A tyrosine on a strand of the Bacillales 3-hydroxyacyl-[acyl-carrier-protein] dehydratase marks the site where a 63-residue minibinder rests its first and third helices. All structures and outcomes here come from computation rather than measurement.

Target: MESIEIEKGLPHRHPFIMVDRILEVEYMKRSKGYKNVSINEQWAVGHFPDEPLYPGVLMIETMAQVGGFIFYKAGIPPASKFYLGAVKNIKFIHPVKPGDTFMVETELIESLHIYHQIKCTATVGDKLVATGVLTLVNPNQL

Starting binder: NAHEELLDAVERLFDAIRDPEATDREKERLAQAIVDIAERHGPPEYARSFRRIAREYRRKAAQ

A model of the two together, with the target as the first chain:
């Protein structure tokens, strides 16, 4: 199964890409992807020196980037940018550590013009590690 | 500010859409609130889009 090239589905570029692979996309419905969490990432030096843990704010960013693929269609350029407009009901249930695969599933709840509400669920193995609802905003979708 | 006001109104409509107890009349009212904000501050396209949404909820409420 071939993965979608990340740069074809998102405007983000290195070093601010927080997704390694997109596994599934159902246009305007859902997306699934993952990030492998590594000890040699920049955050690991300081968060925390004695016990590196994937920061909750970066978990949110990974979930948003995976969610951006809900709007992916092959051959159609992605939006030049989009914003994280709201973060609701975020729960960080278990820590995520170097060596973990942070698996994210996102589902489009509702779209209101340029505003898109998505439900996010993240797992490591069989363990639920984070959940939340994000509002993504595409100001160029007019 | 206008950006915060618009986002808050949109989030209220999202909440109502997900609420099994919210009526179509309430959703219409919330969509109209977004129209009013967009007419003051936003591009005409925002107001036009949310007027369409409000009209659909008005139609449903009349059933």
């Amino acid at each position: 199964m071939e993965s979608i090239e990340i740069e074809k589905g998102l405007p983000h570029r290195h070093p601010f890409i927080m997704v390694d692979r997109i596994l599934e996309v159902e246009y305007m419905k859902r997306s699934k992807g993952y990030k492998n969490v590594s000890i040699n990432e920049q955050w690991a030096v300081g968060h925390f020196p004695d016990e590196p843990l994937y920061p909750g704010v970066l978990m949110i960013e990974t979930m948003a980037q995976v969610g951006g693929f809900i709007f992916y269609k092959a051959g159609i350029p992605p939006a030049s940018k989009f914003y994280l407009g709201a973060v609701k009901n975020i729960k960080f249930i278990h820590p995520v550590k170097p060596g973990d695969t942070f698996m994210v599933e996102t589902e489009l709840i509702e779209s209101l013009h340029i505003y898109h509400q998505i439900k996010c669920t993240a797992t490591v193995g069989d363990k639920l590690v984070a959940t939340g609802v994000l509002t993504l905003v595409n100001p160029n979708q007019l | 500010n206008a950006h915060e006001e618009l986002l808050d109104a949109v989030e209220r409509l999202f909440d109502a859409i997900r609420d099994p107890e919210a009526t179509d009349r309430e959703k219409e009212r919330l969509a109209q609130a977004i129209v009013d904000i967009a007419e003051r501050h936003g591009p005409p396209e925002y107001a036009r889009s949310f007027r369409r949404i409000a009209r659909e909820y008005r139609r449903k409420a009349a059933q």

That tyrosine, Y115, follows a short target loop formed by H113 and I114, with E110 and L112 on the preceding strand. Every swap is in the binder, and residues numbered 85 or higher belong to the target.

## Candidate 1

Problem: I'm deciding whether to order the I17K and S49R variant. Does it bind better or worse than the starting design?

Solution: Worse; predicted binding drops, so the start remains the current lead. Binder I17 lies against target E110 and L112, while S49 hydrogen-bonds to H113. The variant has no reliable placement. A charge beside the hydrophobic L112 may be costly, but either swap could be responsible.

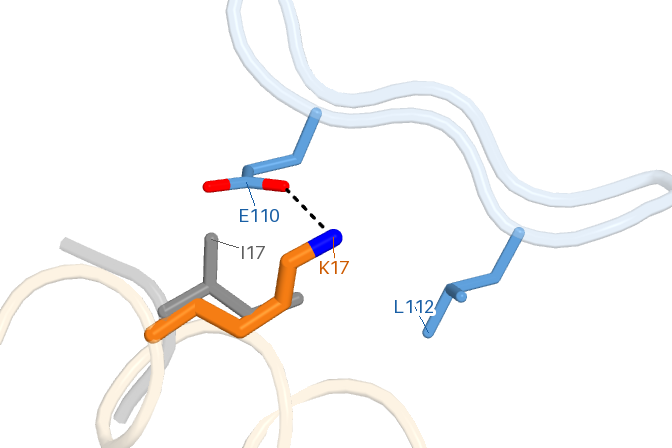
I17K near target E110 and L112, with the old side chain gray, the new one orange and target residues blue. Each close-up shows one of several predicted models, with close polar atoms joined by dashes; the discussion ignores those that don't recur across predictions.

## Candidate 2

Problem: Does E11D with F14W represent an improvement in binding?

Solution: No, a predicted regression. On helix 1, E11 forms a salt bridge with target K88 and a hydrogen bond with T135, while F14 nestles among E110, L112, Y115, H116 and Q117. The new contacts are uncertain, but aspartate may be too short or tryptophan too bulky.

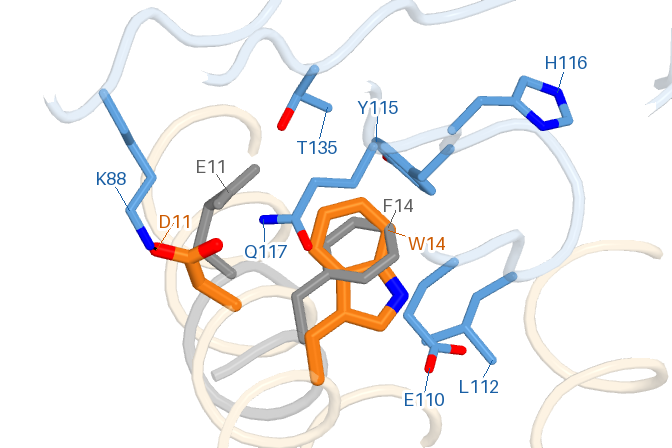
F14W and E11D with target residues including K88, L112, Y115 and T135.

## Candidate 3

Problem: Should I53Y go into the affinity-maturation round?

Solution: Optional; modelled binding seems unaffected, and the swap is not kept. On helix 3, tyrosine preserves isoleucine's contact with target L112 and adds a hydrogen bond to the H113 backbone. That bond may only repay the cost of displacing water.

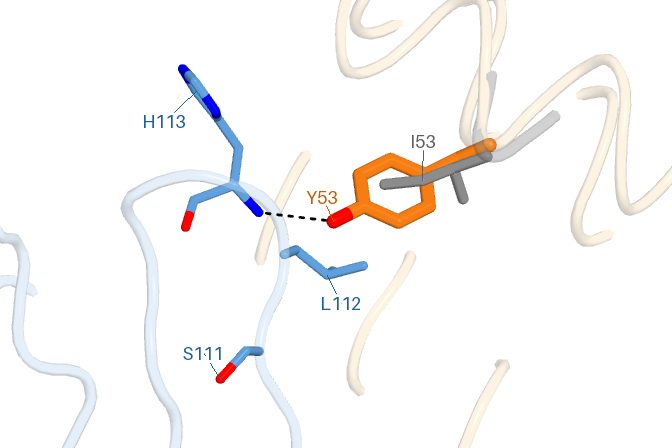
I53Y beside target S111, L112 and H113.

## Candidate 4

Problem: Is L6E with F14V an improvement over the current lead?

Solution: No, it's a large predicted step backward. Binder L6 only grazes target Y115, whereas F14 spans both neighbouring strands. Valine probably cannot fill the ring's space, though the variant's position is unresolved and the added charge may also matter.

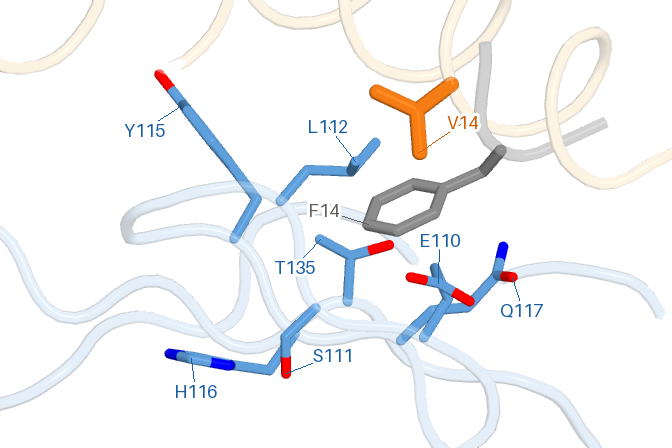
F14V laid onto the earlier design's pose, near target L112, Y115 and Q117.

## Candidate 5

Problem: Does the F50T variant hold on to the target more tightly?

Solution: Seemingly not; its predicted grip loosens. F50 reaches from helix 3 to target L112, H113 and Y115, and with threonine no dependable arrangement emerges. This single swap suggests that a small polar side chain cannot replace the ring's broad hydrophobic surface.

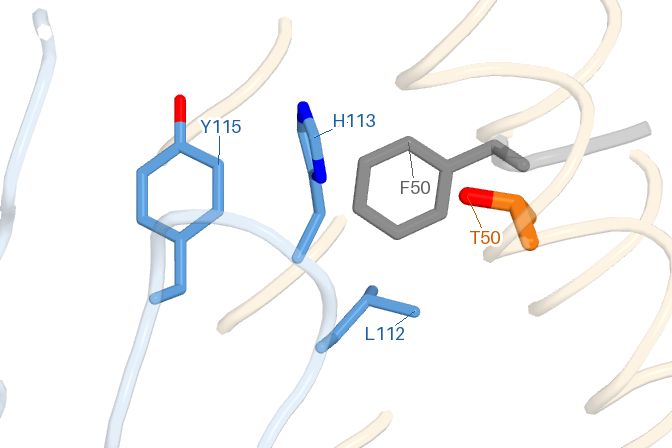
F50T facing target L112, H113 and Y115.

## Candidate 6

Problem: I'm considering ordering F14M with I17W. Does it bind better or worse than the current lead?

Solution: Far worse; computed binding drops sharply. Binder F14 and I17 sit a helical turn apart, both touching target E110 and L112. Their replacements cannot be placed with confidence. Losing a flat ring, adding bulk next door, or both may spoil the fit.

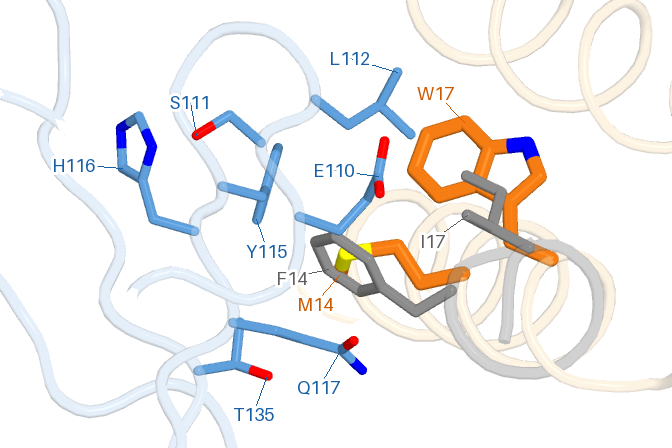
F14M and I17W near target E110, L112, Y115 and Q117.

## Candidate 7

Problem: Does Y46M represent an improvement in binding?

Solution: Yes, a predicted improvement, and it becomes the current lead. On helix 3, Y46 touches target H113, I114 and L142. Methionine keeps H113 and I114 but trades L142 for Y115, so its flexible hydrophobic chain may follow the loop more closely than a rigid ring can.

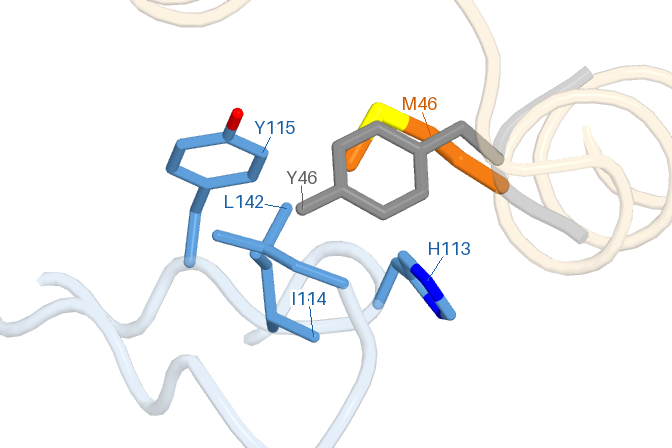
Y46M among target H113, I114, Y115 and L142.

## Candidate 8

Problem: Should E11M and F14Y go into the affinity-maturation round?

Solution: No; together they seem to undermine predicted binding. Binder M11 touches target A86 and K88 but lacks glutamate's salt bridge and its hydrogen bond to T135. Y14 gains hydrogen bonds to the backbone of E110, Y115, H116 and Q117. Elsewhere, binder L7 loses G85, I17 loses E110 and R18 loses I109. The new bonds apparently do not cover these losses.

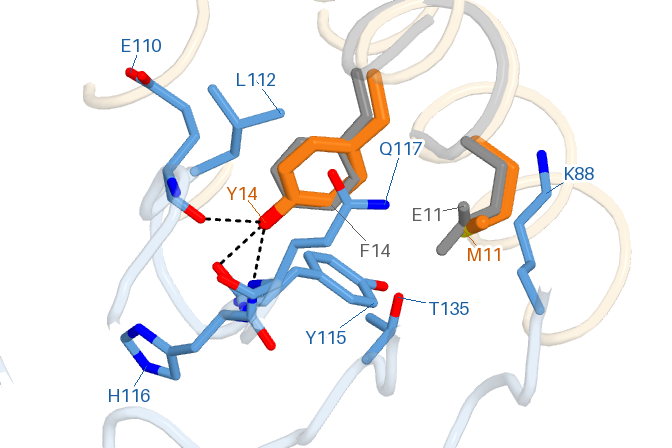
F14Y and E11M near target K88, E110, Y115, Q117 and T135.

## Candidate 9

Problem: Is R18T with F50Y an improvement over the current lead?

Solution: No, it's a predicted step backward. On helix 1, R18 rests against target I109, which threonine only brushes. Y50 hydrogen-bonds to the L112 backbone but gives up Y115, and binder M46 loses I114 and Y115. The added hydroxyl may shift helix 3, although neither swap is tested alone.

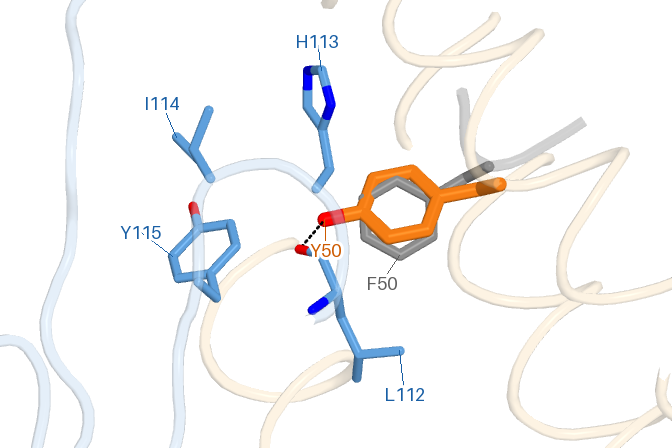
F50Y beside target L112, H113, I114 and Y115.

## Candidate 10

Problem: Does M46F with F50L hold on to the target more tightly?

Solution: Seemingly not; its modelled grip loosens greatly. Binder M46 and F50 together cover the target from L112 to Y115, and the variant finds no convincing fit. Both replacements are hydrophobic, which suggests that shape matters here as well as oiliness.

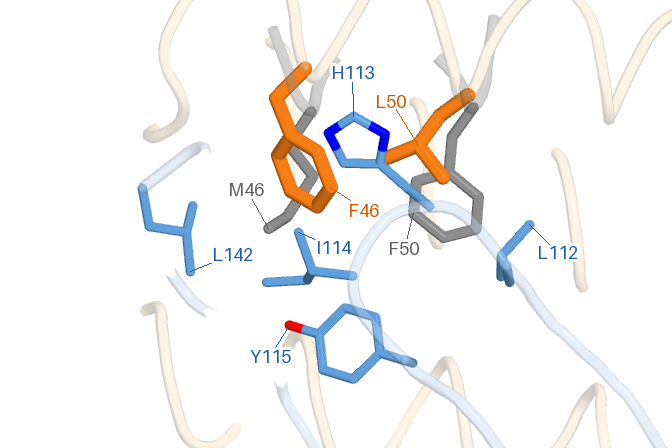
M46F and F50L around target L112, H113, I114, Y115 and L142.

## Candidate 11

Problem: Before I order H3E, does it bind better or worse than the current lead?

Solution: Neither; it's predicted to be about the same and is not kept. Near the start of helix 1, neither histidine nor glutamate makes lasting contact with the target, which probably explains the indifference.

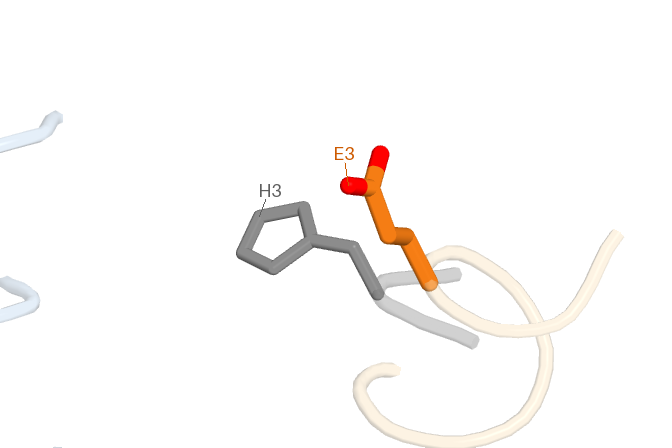
H3E, with no target residue close enough to draw.

## Candidate 12

Problem: Does L7N with F14H represent an improvement in binding?

Solution: No, a large predicted regression. On helix 1, L7 covers target G85 and Y115, and F14 also leans on Y115. Both replacements are more polar and may be harder to bury, but the variant's binding geometry is too uncertain to confirm this.

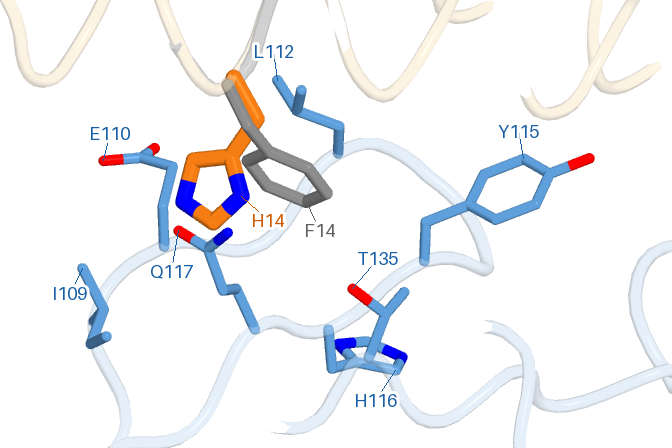
F14H laid onto the earlier design's pose, near target E110, L112, Y115 and Q117.

## Candidate 13

Problem: Should S49N and F50A go into the affinity-maturation round?

Solution: No; they seem to undermine predicted binding severely. Binder N49 loses serine's hydrogen bond to target H113, and A50 retains only a glancing contact with L112. Binder E45 gains H113 and M46 trades I114 for L112, while L13 and I17 both lose L112. Removing the ring may let the helices shift, though S49N could contribute.

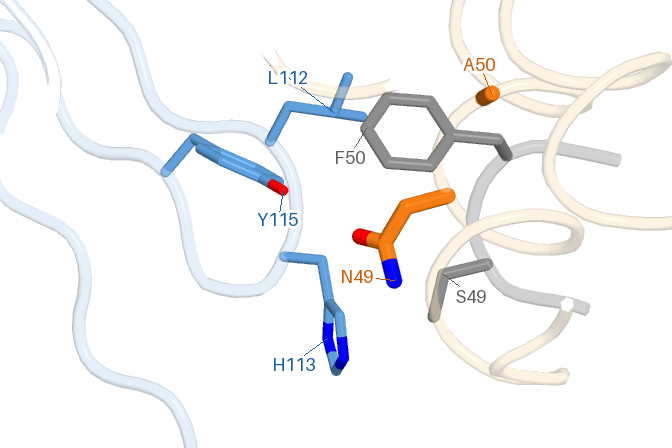
F50A and S49N opposite target L112, H113 and Y115.

## Candidate 14

Problem: Is S49Y with I53R an improvement over the current lead?

Solution: Yes, a predicted improvement, and both swaps join Y46M. Binder Y49 exchanges serine's hydrogen bond to target H113 for one to the S111 backbone and lies against L112 and H113. R53 leaves isoleucine's place on L112 to form a salt bridge with E110. The swaps may complement each other, with the ring covering L112 as arginine reaches for the charge.

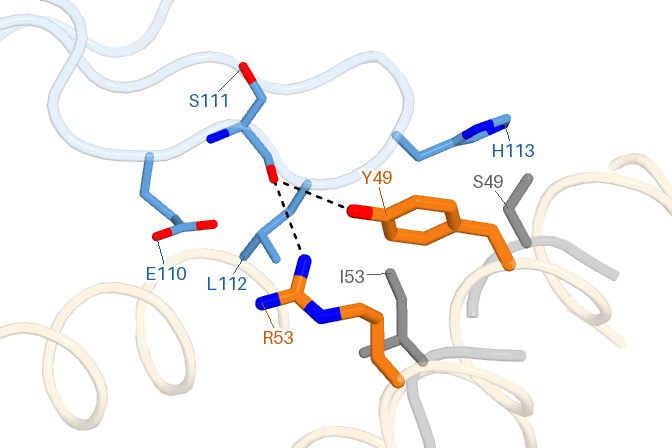
S49Y and I53R with target E110, S111, L112 and H113.

## Candidate 15

Problem: Does R18S with P43Y hold on to the target more tightly?

Solution: Seemingly yes; its predicted grip tightens, and both swaps enter the current lead. Binder S18 only skims target I109, where arginine rested, and Q117. In the loop before helix 3, P43 has no stable partner, but Y43 reaches L142. That hydrophobic contact may explain the gain, though the pairing leaves credit unsettled.

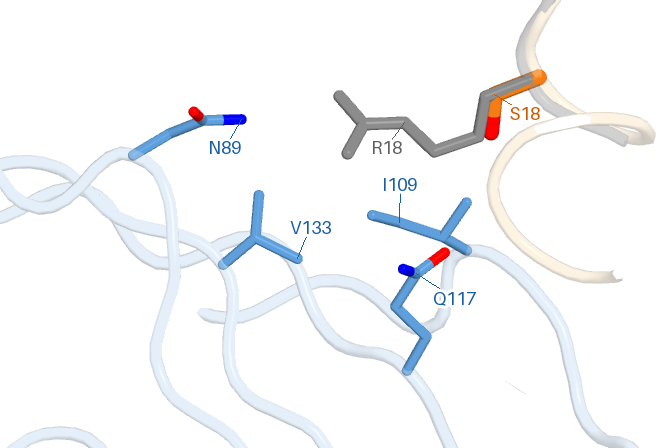
R18S near target N89, I109, Q117 and V133.

## Candidate 16

Problem: I'm deciding whether to order R55E. Does it bind better or worse than the current lead?

Solution: Neither; computed binding is about the same, so R55 stays. Although it lies on helix 3, neither side chain engages the target consistently, so reversing the charge probably matters little.

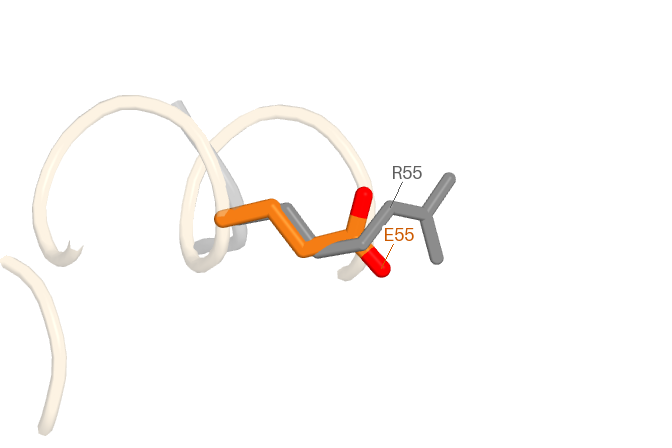
R55E, with no target residue near enough to show.

## Candidate 17

Problem: Does R52E represent an improvement in binding?

Solution: No; predicted binding is neither better nor worse, and R52 stays. Despite sitting next to the salt-bridging R53, neither arginine nor glutamate finds a steady partner on the target.

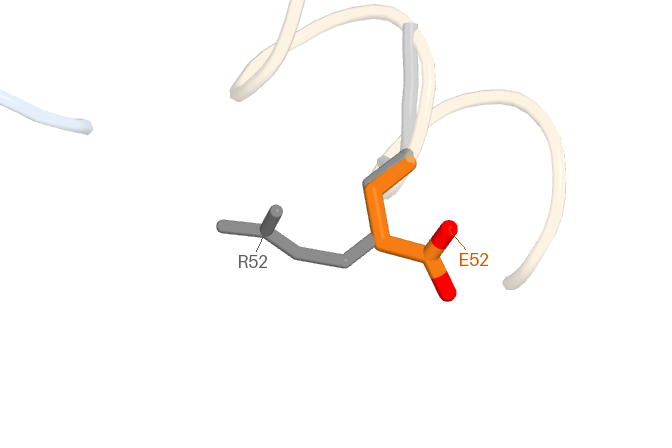
R52E, with no target residue within drawing distance.

## What the target wants

The best design carries R18S, P43Y, Y46M, S49Y and I53R. It is predicted to bind far better than the start, with a confidently modelled interface.

Final binder: NAHEELLDAVERLFDAISDPEATDREKERLAQAIVDIAERHGYPEMARYFRRRAREYRRKAAQ

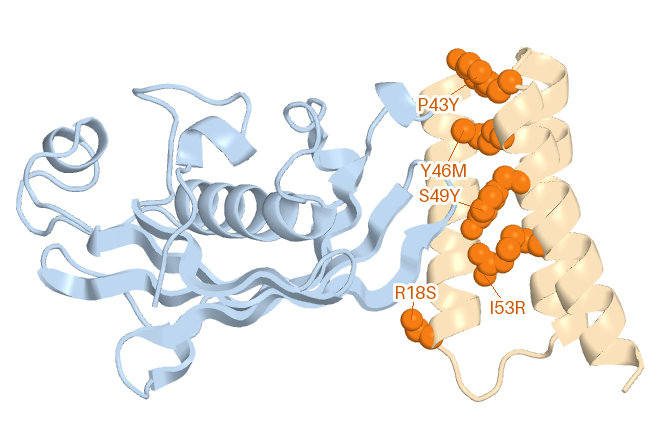
The whole final complex, with the target pale blue, the binder pale orange and side chains that differ from the start as orange spheres.

The predictions favor hydrophobic cover over target L112 and Y115, built around binder F14 and F50 and supported by L7, V10, L13 and I17. Every candidate replacing either phenylalanine fares worse, even with another aromatic, although only F50 is tested alone.

Around that core, they favor flexible methionine at 46 against the target loop, and tyrosine at 49 paired with arginine at 53 facing E110. Tyrosine at 43 reaches L142 and is favored together with serine at 18. Acidic E11 and D15 pair with target K88, and E11 also hydrogen-bonds to T135.

The predictions argue against shrinking the core side chains, making them polar, or trading their packing for extra hydrogen bonds. Adding negative charge at positions 3, 52 or 55, outside the interface, brings no expected gain.